Client: My target is a bacterial protein containing a DUF1737 domain. Where is the binding site?

Consultant: It spans a helix, neighbouring strands and their connecting loops, combining nonpolar side chains with acidic residues and accessible backbone.

Client: The target sequence is MENKLKYRLITGKDDANFCKKISELLNEGYKLYEAPSCTFNGQDVIVAQALILNECDNLDIGFKRTVK

My starting helical minibinder is SARERYLLKKAVVFAGSWIMQGDEERAEREMREIRRAFFRLSPEERRREVERVRELAEGGMPGYREILAYLLELLAQ

Co-folded model of the target and the binder:
């Protein structure tokens, strides 16, 4: 019924809570995907990290353009 | 300075991500940037960053344990 999203983009401050969110997705079978991004908003470092559900890279991968 | 603290935090994020993705070359590049930025900080700022990274490692991202170990070695110099 509900399904796992194939792609997740997790954003947040560069802190332990962000790491916990990422770890939860790793435990669900996601893998980190591509470089993270960082920006400074005047006060905090804001991080974004994409994750993708493991199997998608092999089958959906008409993906060659996303590789580089 | 604030710029140097930012650059270190950025390098830590990138290193952690590359370590977890198994990209050794990019991880090593970022570890060199970590060293460079770390030694531009004051001793107090260095200790503070080590504690911050310790908290990040406790968040469960495995690559951050490796980074923490490296920072502890740098701090001991």

Consultant: The binder's first helix lies along the target's strands and the E34 to P36 loop, while its third helix and the following loop meet the target's helix and D14. All structures and outcomes here are computed, with no experimental confirmation.

Client: Each round mutates the working design, the best binder so far. Evaluate K9->N with F14->M: better, worse or equivalent?

Consultant: Predicted to be much worse, with no reliable placement on the target. In the first helix, K9 only grazes target D14 and V45, while F14 rests on target P36 and C38. Losing that flat ring may matter, but the mutations aren't separated.

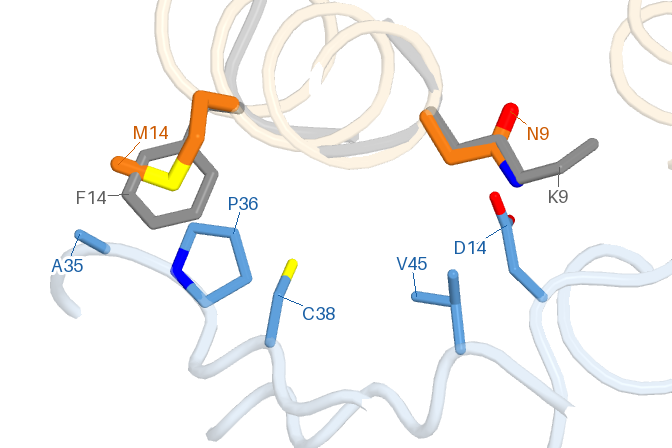
K9->N and F14->M near target D14, P36, C38 and V45, with old side chains gray, new ones orange and target residues blue. Only one of the repeated predictions is pictured each time, with dashes for its possible hydrogen bonds; the text counts only contacts that most of the models share.

Client: Does the W18->Y variant hold on more tightly?

Consultant: Seemingly not; its predicted grip loosens and its position becomes uncertain. W18, in the first helix, covers target E34 and A35, which tyrosine's smaller ring may do less well.

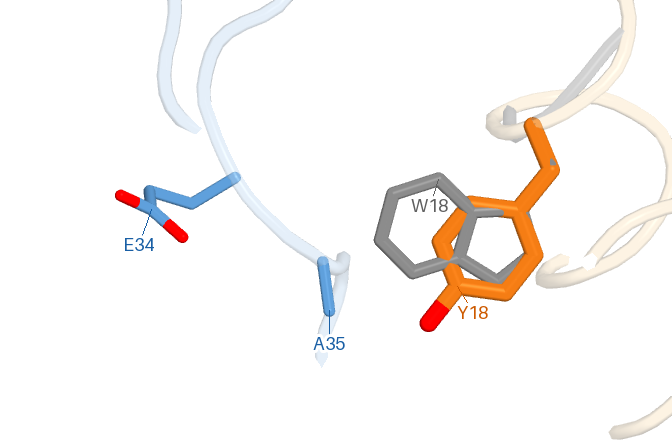
W18->Y, overlaid on the earlier pose, beside target E34 and A35.

Client: Estimate whether Y6->R with Q21->V improves, impairs or maintains binding.

Consultant: It likely impairs it severely, and no dependable complex is predicted. At opposite ends of the first helix, Y6 packs against target F40 and V45 and Q21 against target L32. They also hydrogen-bond to the target backbone, at C38 and E34 respectively, so either replacement could be costly.

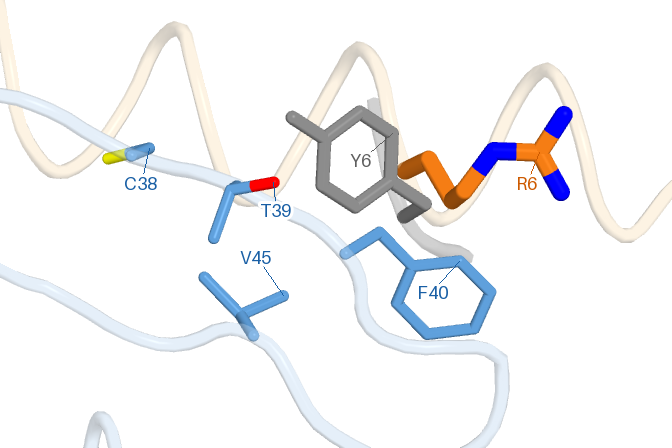
Y6->R with target C38, T39, F40 and V45.

Client: Would Y6->S with F14->Y compromise the hold?

Consultant: Yes, the predicted hold is far weaker, with no settled pose. Serine removes the ring against target F40 and V45, and tyrosine adds a hydroxyl near target P36 and C38. Their shares of the loss are unknown.

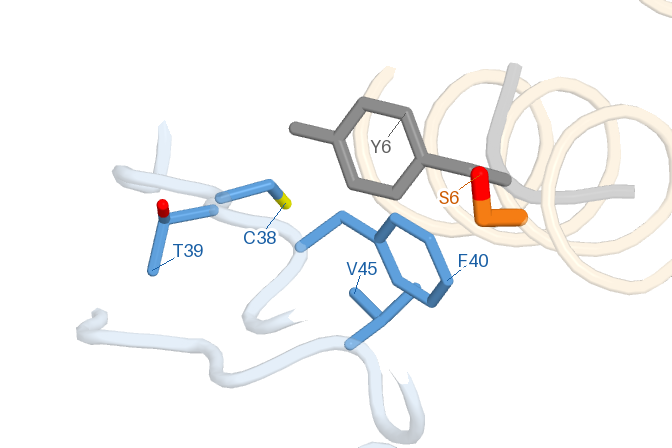
Y6->S with target C38, T39, F40 and V45.

Client: Gain, loss or no change from R52->K with E55->Q?

Consultant: A predicted loss, leaving the docking unclear. In the third helix, R52 forms a salt bridge with target D14 and hydrogen-bonds to its backbone, while E55 merely brushes target A16. Lysine may be unable to bridge both sites as arginine's broad tip does, though E55->Q could contribute.

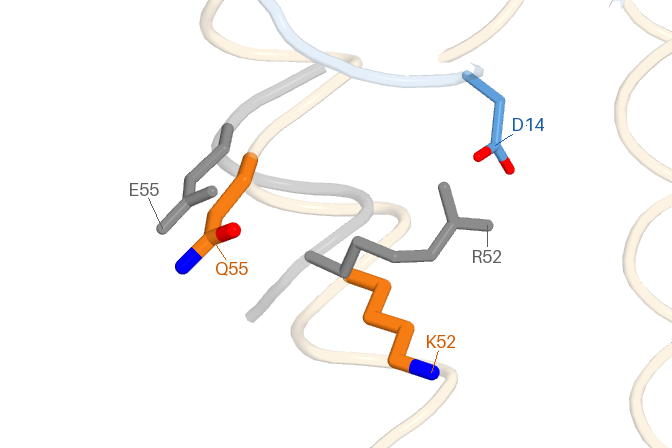
R52->K and E55->Q near target D14.

Client: Is binding lost with Q21->I?

Consultant: Yes, predicted binding declines sharply, and no arrangement is convincing. Isoleucine is nonpolar enough for target L32, but its side chain cannot hydrogen-bond to the target's E34 backbone. Like the earlier valine, it suggests that polar link matters.

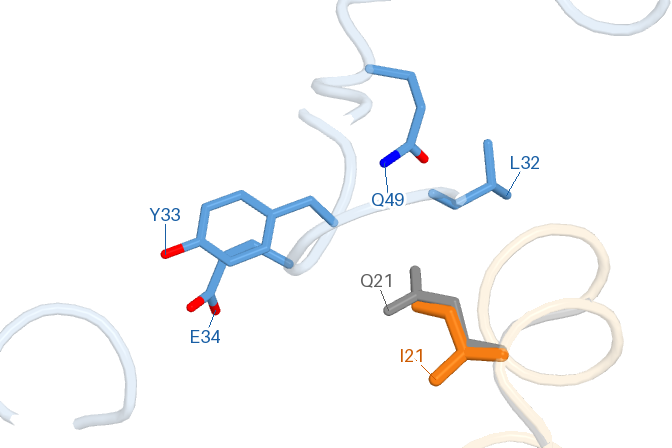
Q21->I, overlaid on the earlier pose, among target L32, Y33, E34 and Q49.

Client: Evaluate V13->R: better, worse or equivalent?

Consultant: Worse in the prediction, without a trustworthy pose. V13, midway along the first helix, nestles against target P36, C38 and V47. In this design, a long, charged side chain may be hard to accommodate there.

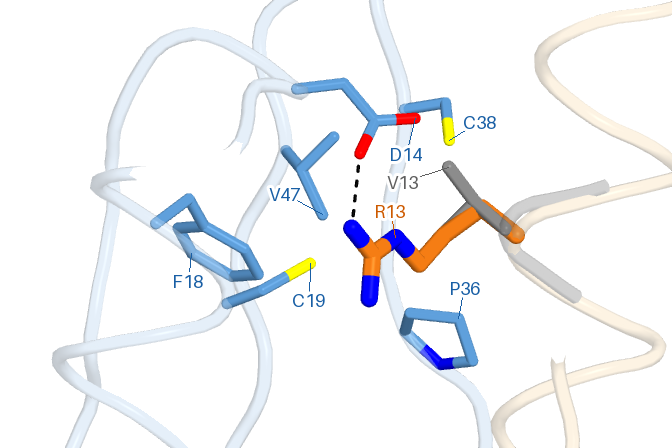
V13->R with target D14, P36, C38 and V47.

Client: Does the K9->R variant hold on more tightly?

Consultant: Seemingly yes, by the prediction. Where lysine only skims target D14 and V45, arginine packs against V45, perhaps through its longer reach and flat tip. R9 joins the working design.

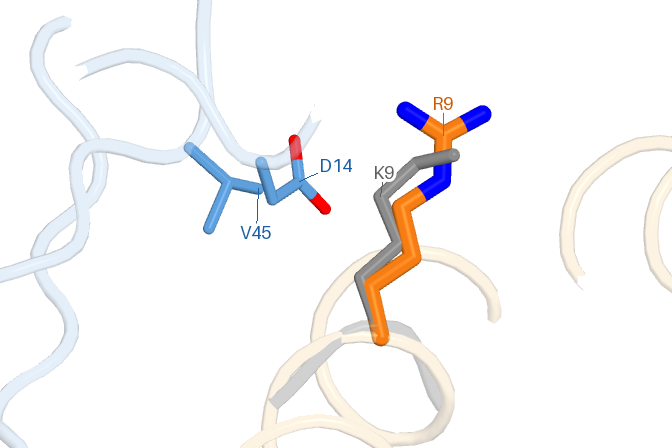
K9->R beside target D14 and V45.

Client: Estimate the effect of K10->H with V13->R.

Consultant: Predicted binding is badly impaired, and the placement is unresolved. Both positions lie against target C38 from the first helix. V13->R has already been unfavourable alone, and histidine may add a fit problem.

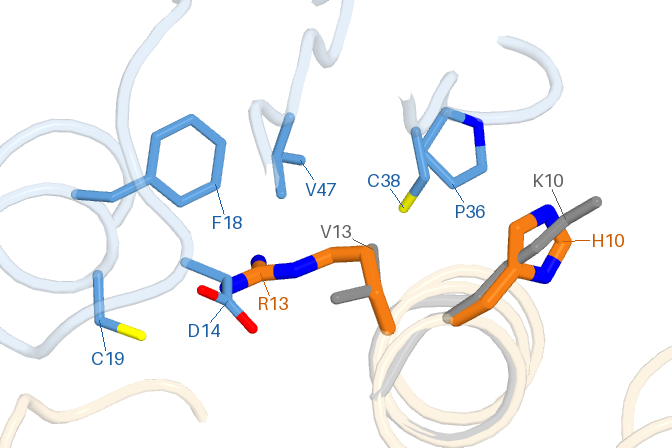
V13->R and K10->H, overlaid on the earlier pose, near target D14, P36, C38 and V47.

Client: Would V13->R with L56->W compromise the hold?

Consultant: Unlikely; the predicted hold tightens. R13 gives up valine's contacts with target P36 and C38 but keeps V47, forms a salt bridge with D14 and hydrogen-bonds to the D15 backbone. In the third helix, W56 retains leucine's packing on target D15 and C19 and spreads onto D14 and A16.

Elsewhere, binder Y6, F14 and P62 pick up target T39, S37 and L26 respectively, while binder G59 and G60 lose backbone hydrogen bonds to target S23, and binder Y64 leaves target C19. Tryptophan may reseat the binder so that arginine fits, though it never appears alone. Both mutations are carried forward.

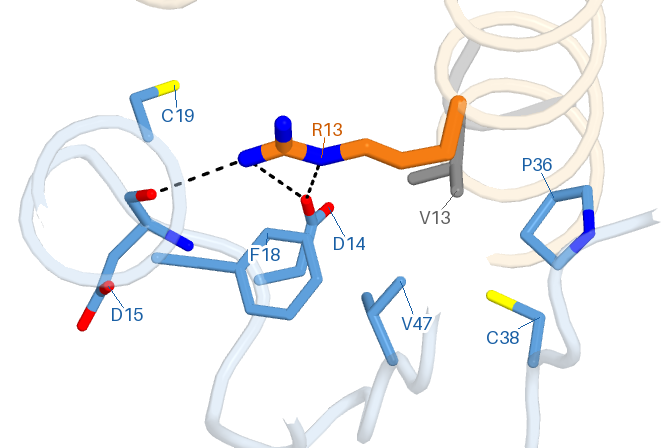
V13->R with target D14, D15, C38 and V47.

Client: Gain, loss or no change from Y6->F with M61->G?

Consultant: A loss is predicted. F6 keeps the packing on target C38, T39, F40 and V45 but drops the backbone hydrogen bond. In the loop after the third helix, G61 gives up methionine's contacts with target C19 and I22 and scarcely reaches S23. Binder P62 also leaves target L26. That lost packing plausibly outweighs new contacts from binder R13 to target C38 and binder E55 to target A16.

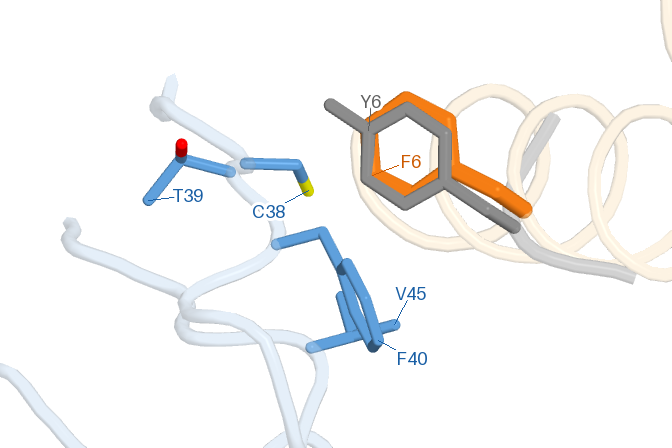
Y6->F with target C38, T39, F40 and V45.

Client: Is binding lost with Y6->F and K10->H?

Consultant: Yes, predicted binding falls steeply, with no credible docking. Both original residues touch target C38. F6 keeps its packing in the previous round, so suspicion leans toward histidine.

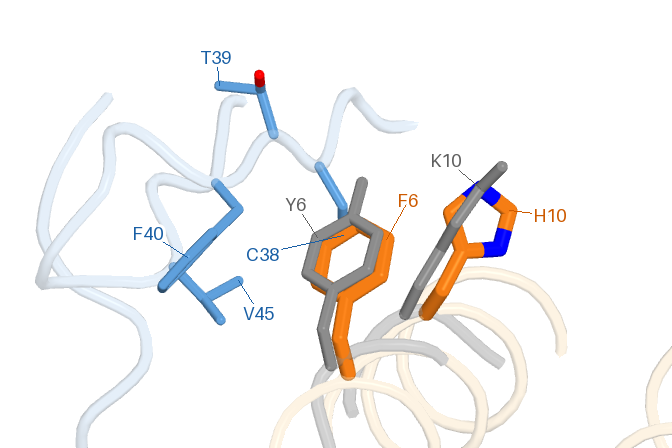
Y6->F and K10->H near target C38, T39, F40 and V45.

Client: Evaluate R9->L with R13->K: better, worse or equivalent?

Consultant: Far worse as modelled, and the pose is in doubt. R9 now only grazes target D14 and V45, whereas R13 engages both D14 and the D15 backbone. Lysine keeps the charge but may not span those sites; leucine's part isn't isolated.

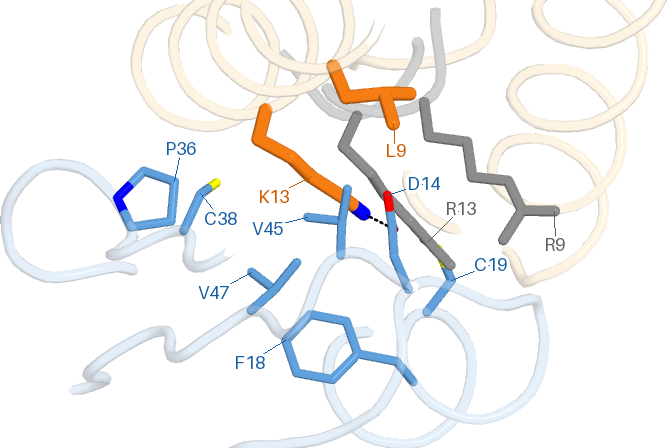
R9->L and R13->K near target D14, V45 and V47.

Client: Does the variant with Y6->P and R9->I hold on more tightly?

Consultant: Seemingly not; its predicted grip loosens greatly, and no clear complex emerges. Proline removes the ring against target F40 and V45 and can distort a helix, while isoleucine removes a positive charge near target D14.

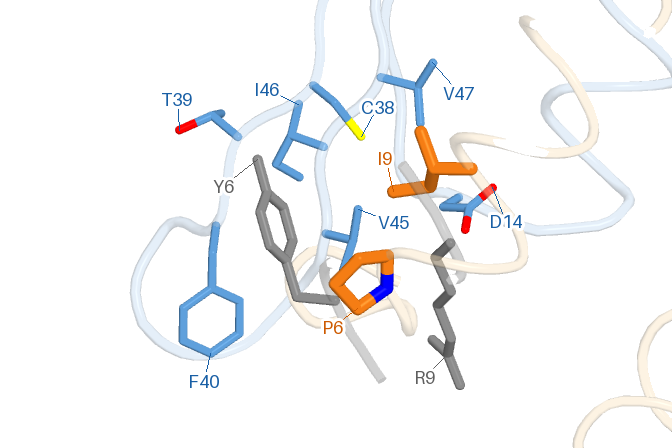
Y6->P and R9->I, overlaid on the earlier pose, near target D14, C38, F40 and V45.

Client: Estimate the effect of M61->G alone.

Consultant: It likely impairs binding heavily, with no firm placement predicted. Glycine has no side chain to cover target C19 and I22, and may loosen the binder's loop. The contacts don't explain why the drop is milder alongside Y6->F.

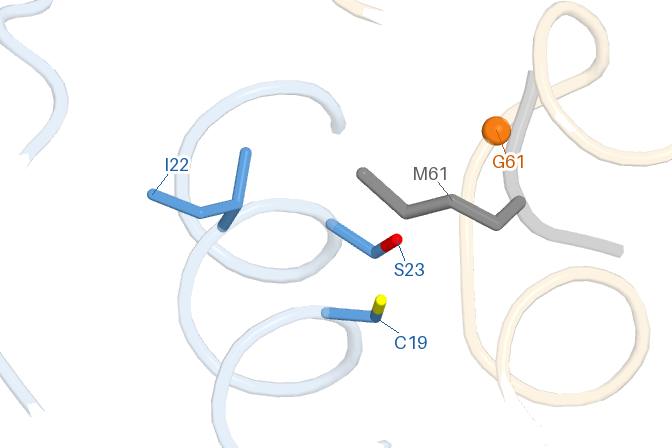
M61->G with target C19, I22 and S23.

Client: Would Y6->F with R32->E compromise the hold?

Consultant: Unlikely; the hold is predicted to tighten. F6 still packs against target C38, T39, F40 and V45, so tyrosine's hydrogen bond appears dispensable. Binder position 32, in the second helix, has no steady target contact before or after. The contacts don't account for the gain, and neither mutation earns sole credit. Both enter the working design.

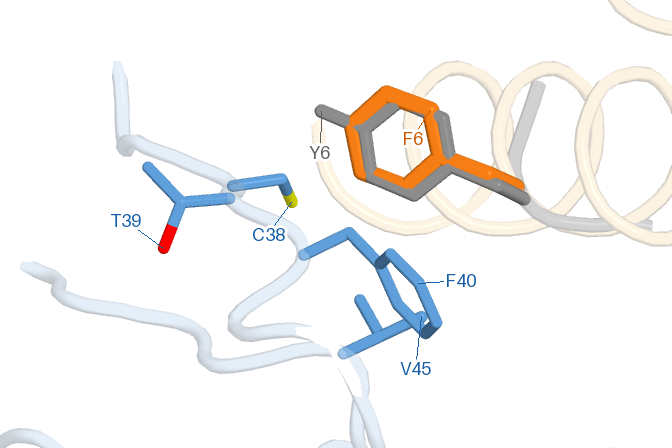
Y6->F against target C38, T39, F40 and V45.

Client: Gain, loss or no change from R13->H with R52->Y?

Consultant: A predicted loss. Both new residues hydrogen-bond to target D14, but their predecessors' salt bridges disappear, as does the bond from R13 to the target's D15 backbone. Binder R9 gains a salt bridge to D14 and packing on target V45, which apparently don't compensate. Binder W56 also trades target D15 and A16 for F18, and binder P62 leaves target L26.

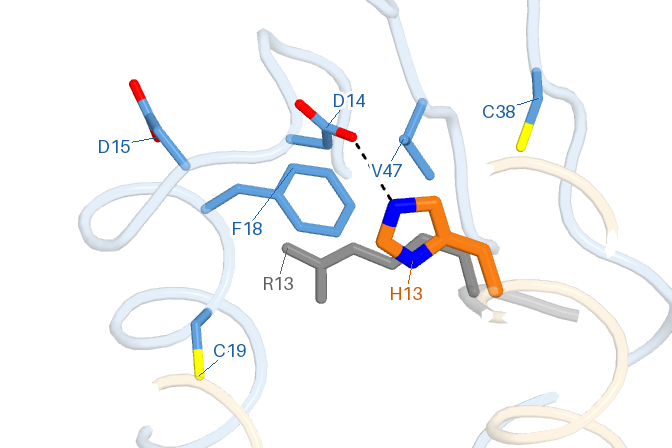
R13->H with target D14, D15, C38 and V47.

Client: Is binding lost with K10->H and E30->Y?

Consultant: Yes, predicted binding drops a long way, and the pose is unreliable. E30, in the binder's second helix, makes no lasting target contact, so disturbing K10 against target C38 seems the likelier cause.

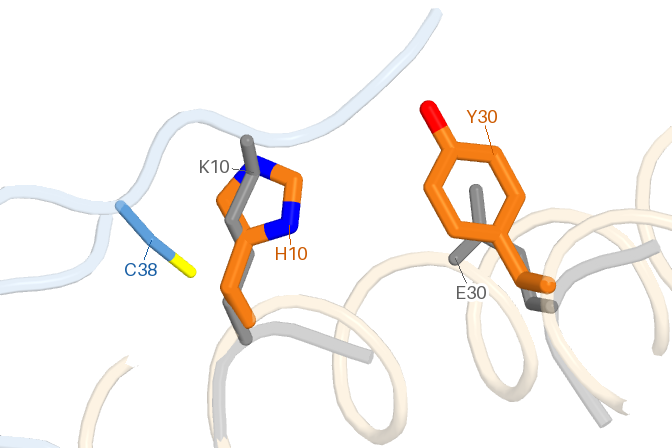
K10->H and E30->Y, shown with target C38.

Client: Evaluate K10->H alone: better, worse or equivalent?

Consultant: Much worse by prediction, again without a secure placement. Lysine's flexible chain lies against target C38, where a shorter, rigid, mostly neutral ring may fit poorly. This mutation could by itself explain the losses in the pairs containing it.

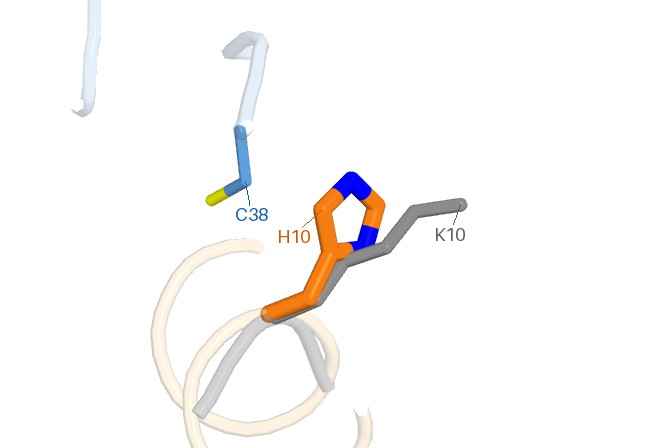
K10->H, overlaid on the earlier pose, beside target C38.

Client: Which design is best overall?

Consultant: The one carrying Y6->F, K9->R, V13->R, R32->E and L56->W. It is predicted to bind far better than the start, with a confidently modelled interface.

Its sequence is SARERFLLRKAVRFAGSWIMQGDEERAEREMEEIRRAFFRLSPEERRREVERVREWAEGGMPGYREILAYLLELLAQ

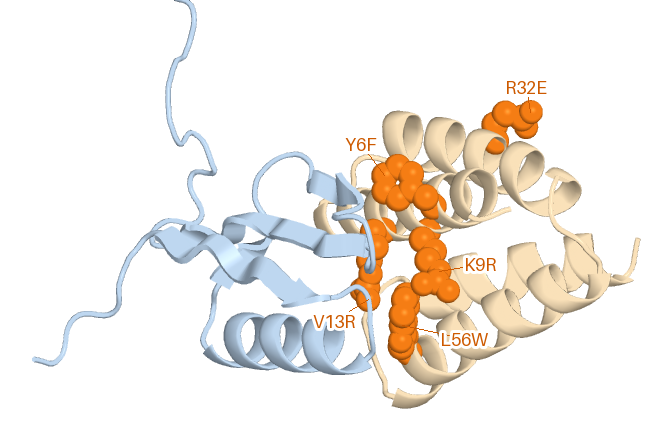
The final complex, with the target pale blue, the binder pale orange and side chains that differ from the start as orange spheres.

Client: What does this target want from a binder?

Consultant: Along the binder's first helix, the predictions favor an aromatic ring at 6 against target F40 and V45, arginine at 9, lysine at 10 on target C38, tryptophan at 18 over target E34 and A35, and glutamine at 21 for the target's E34 backbone. Binder F14 on target P36 and C38 also looks worth keeping, though it is only changed in pairs.

Around target D14, they favor arginines at binder positions 13 and 52, with R13 succeeding only alongside W56. On the target's helix, they favor binder M61 covering C19 and I22.

They disfavor histidine at 10, tyrosine at 18, branched nonpolar residues at 21 and glycine at 61. From paired mutations, they also caution against losing the ring at 6 or replacing the arginines around target D14, even with lysine.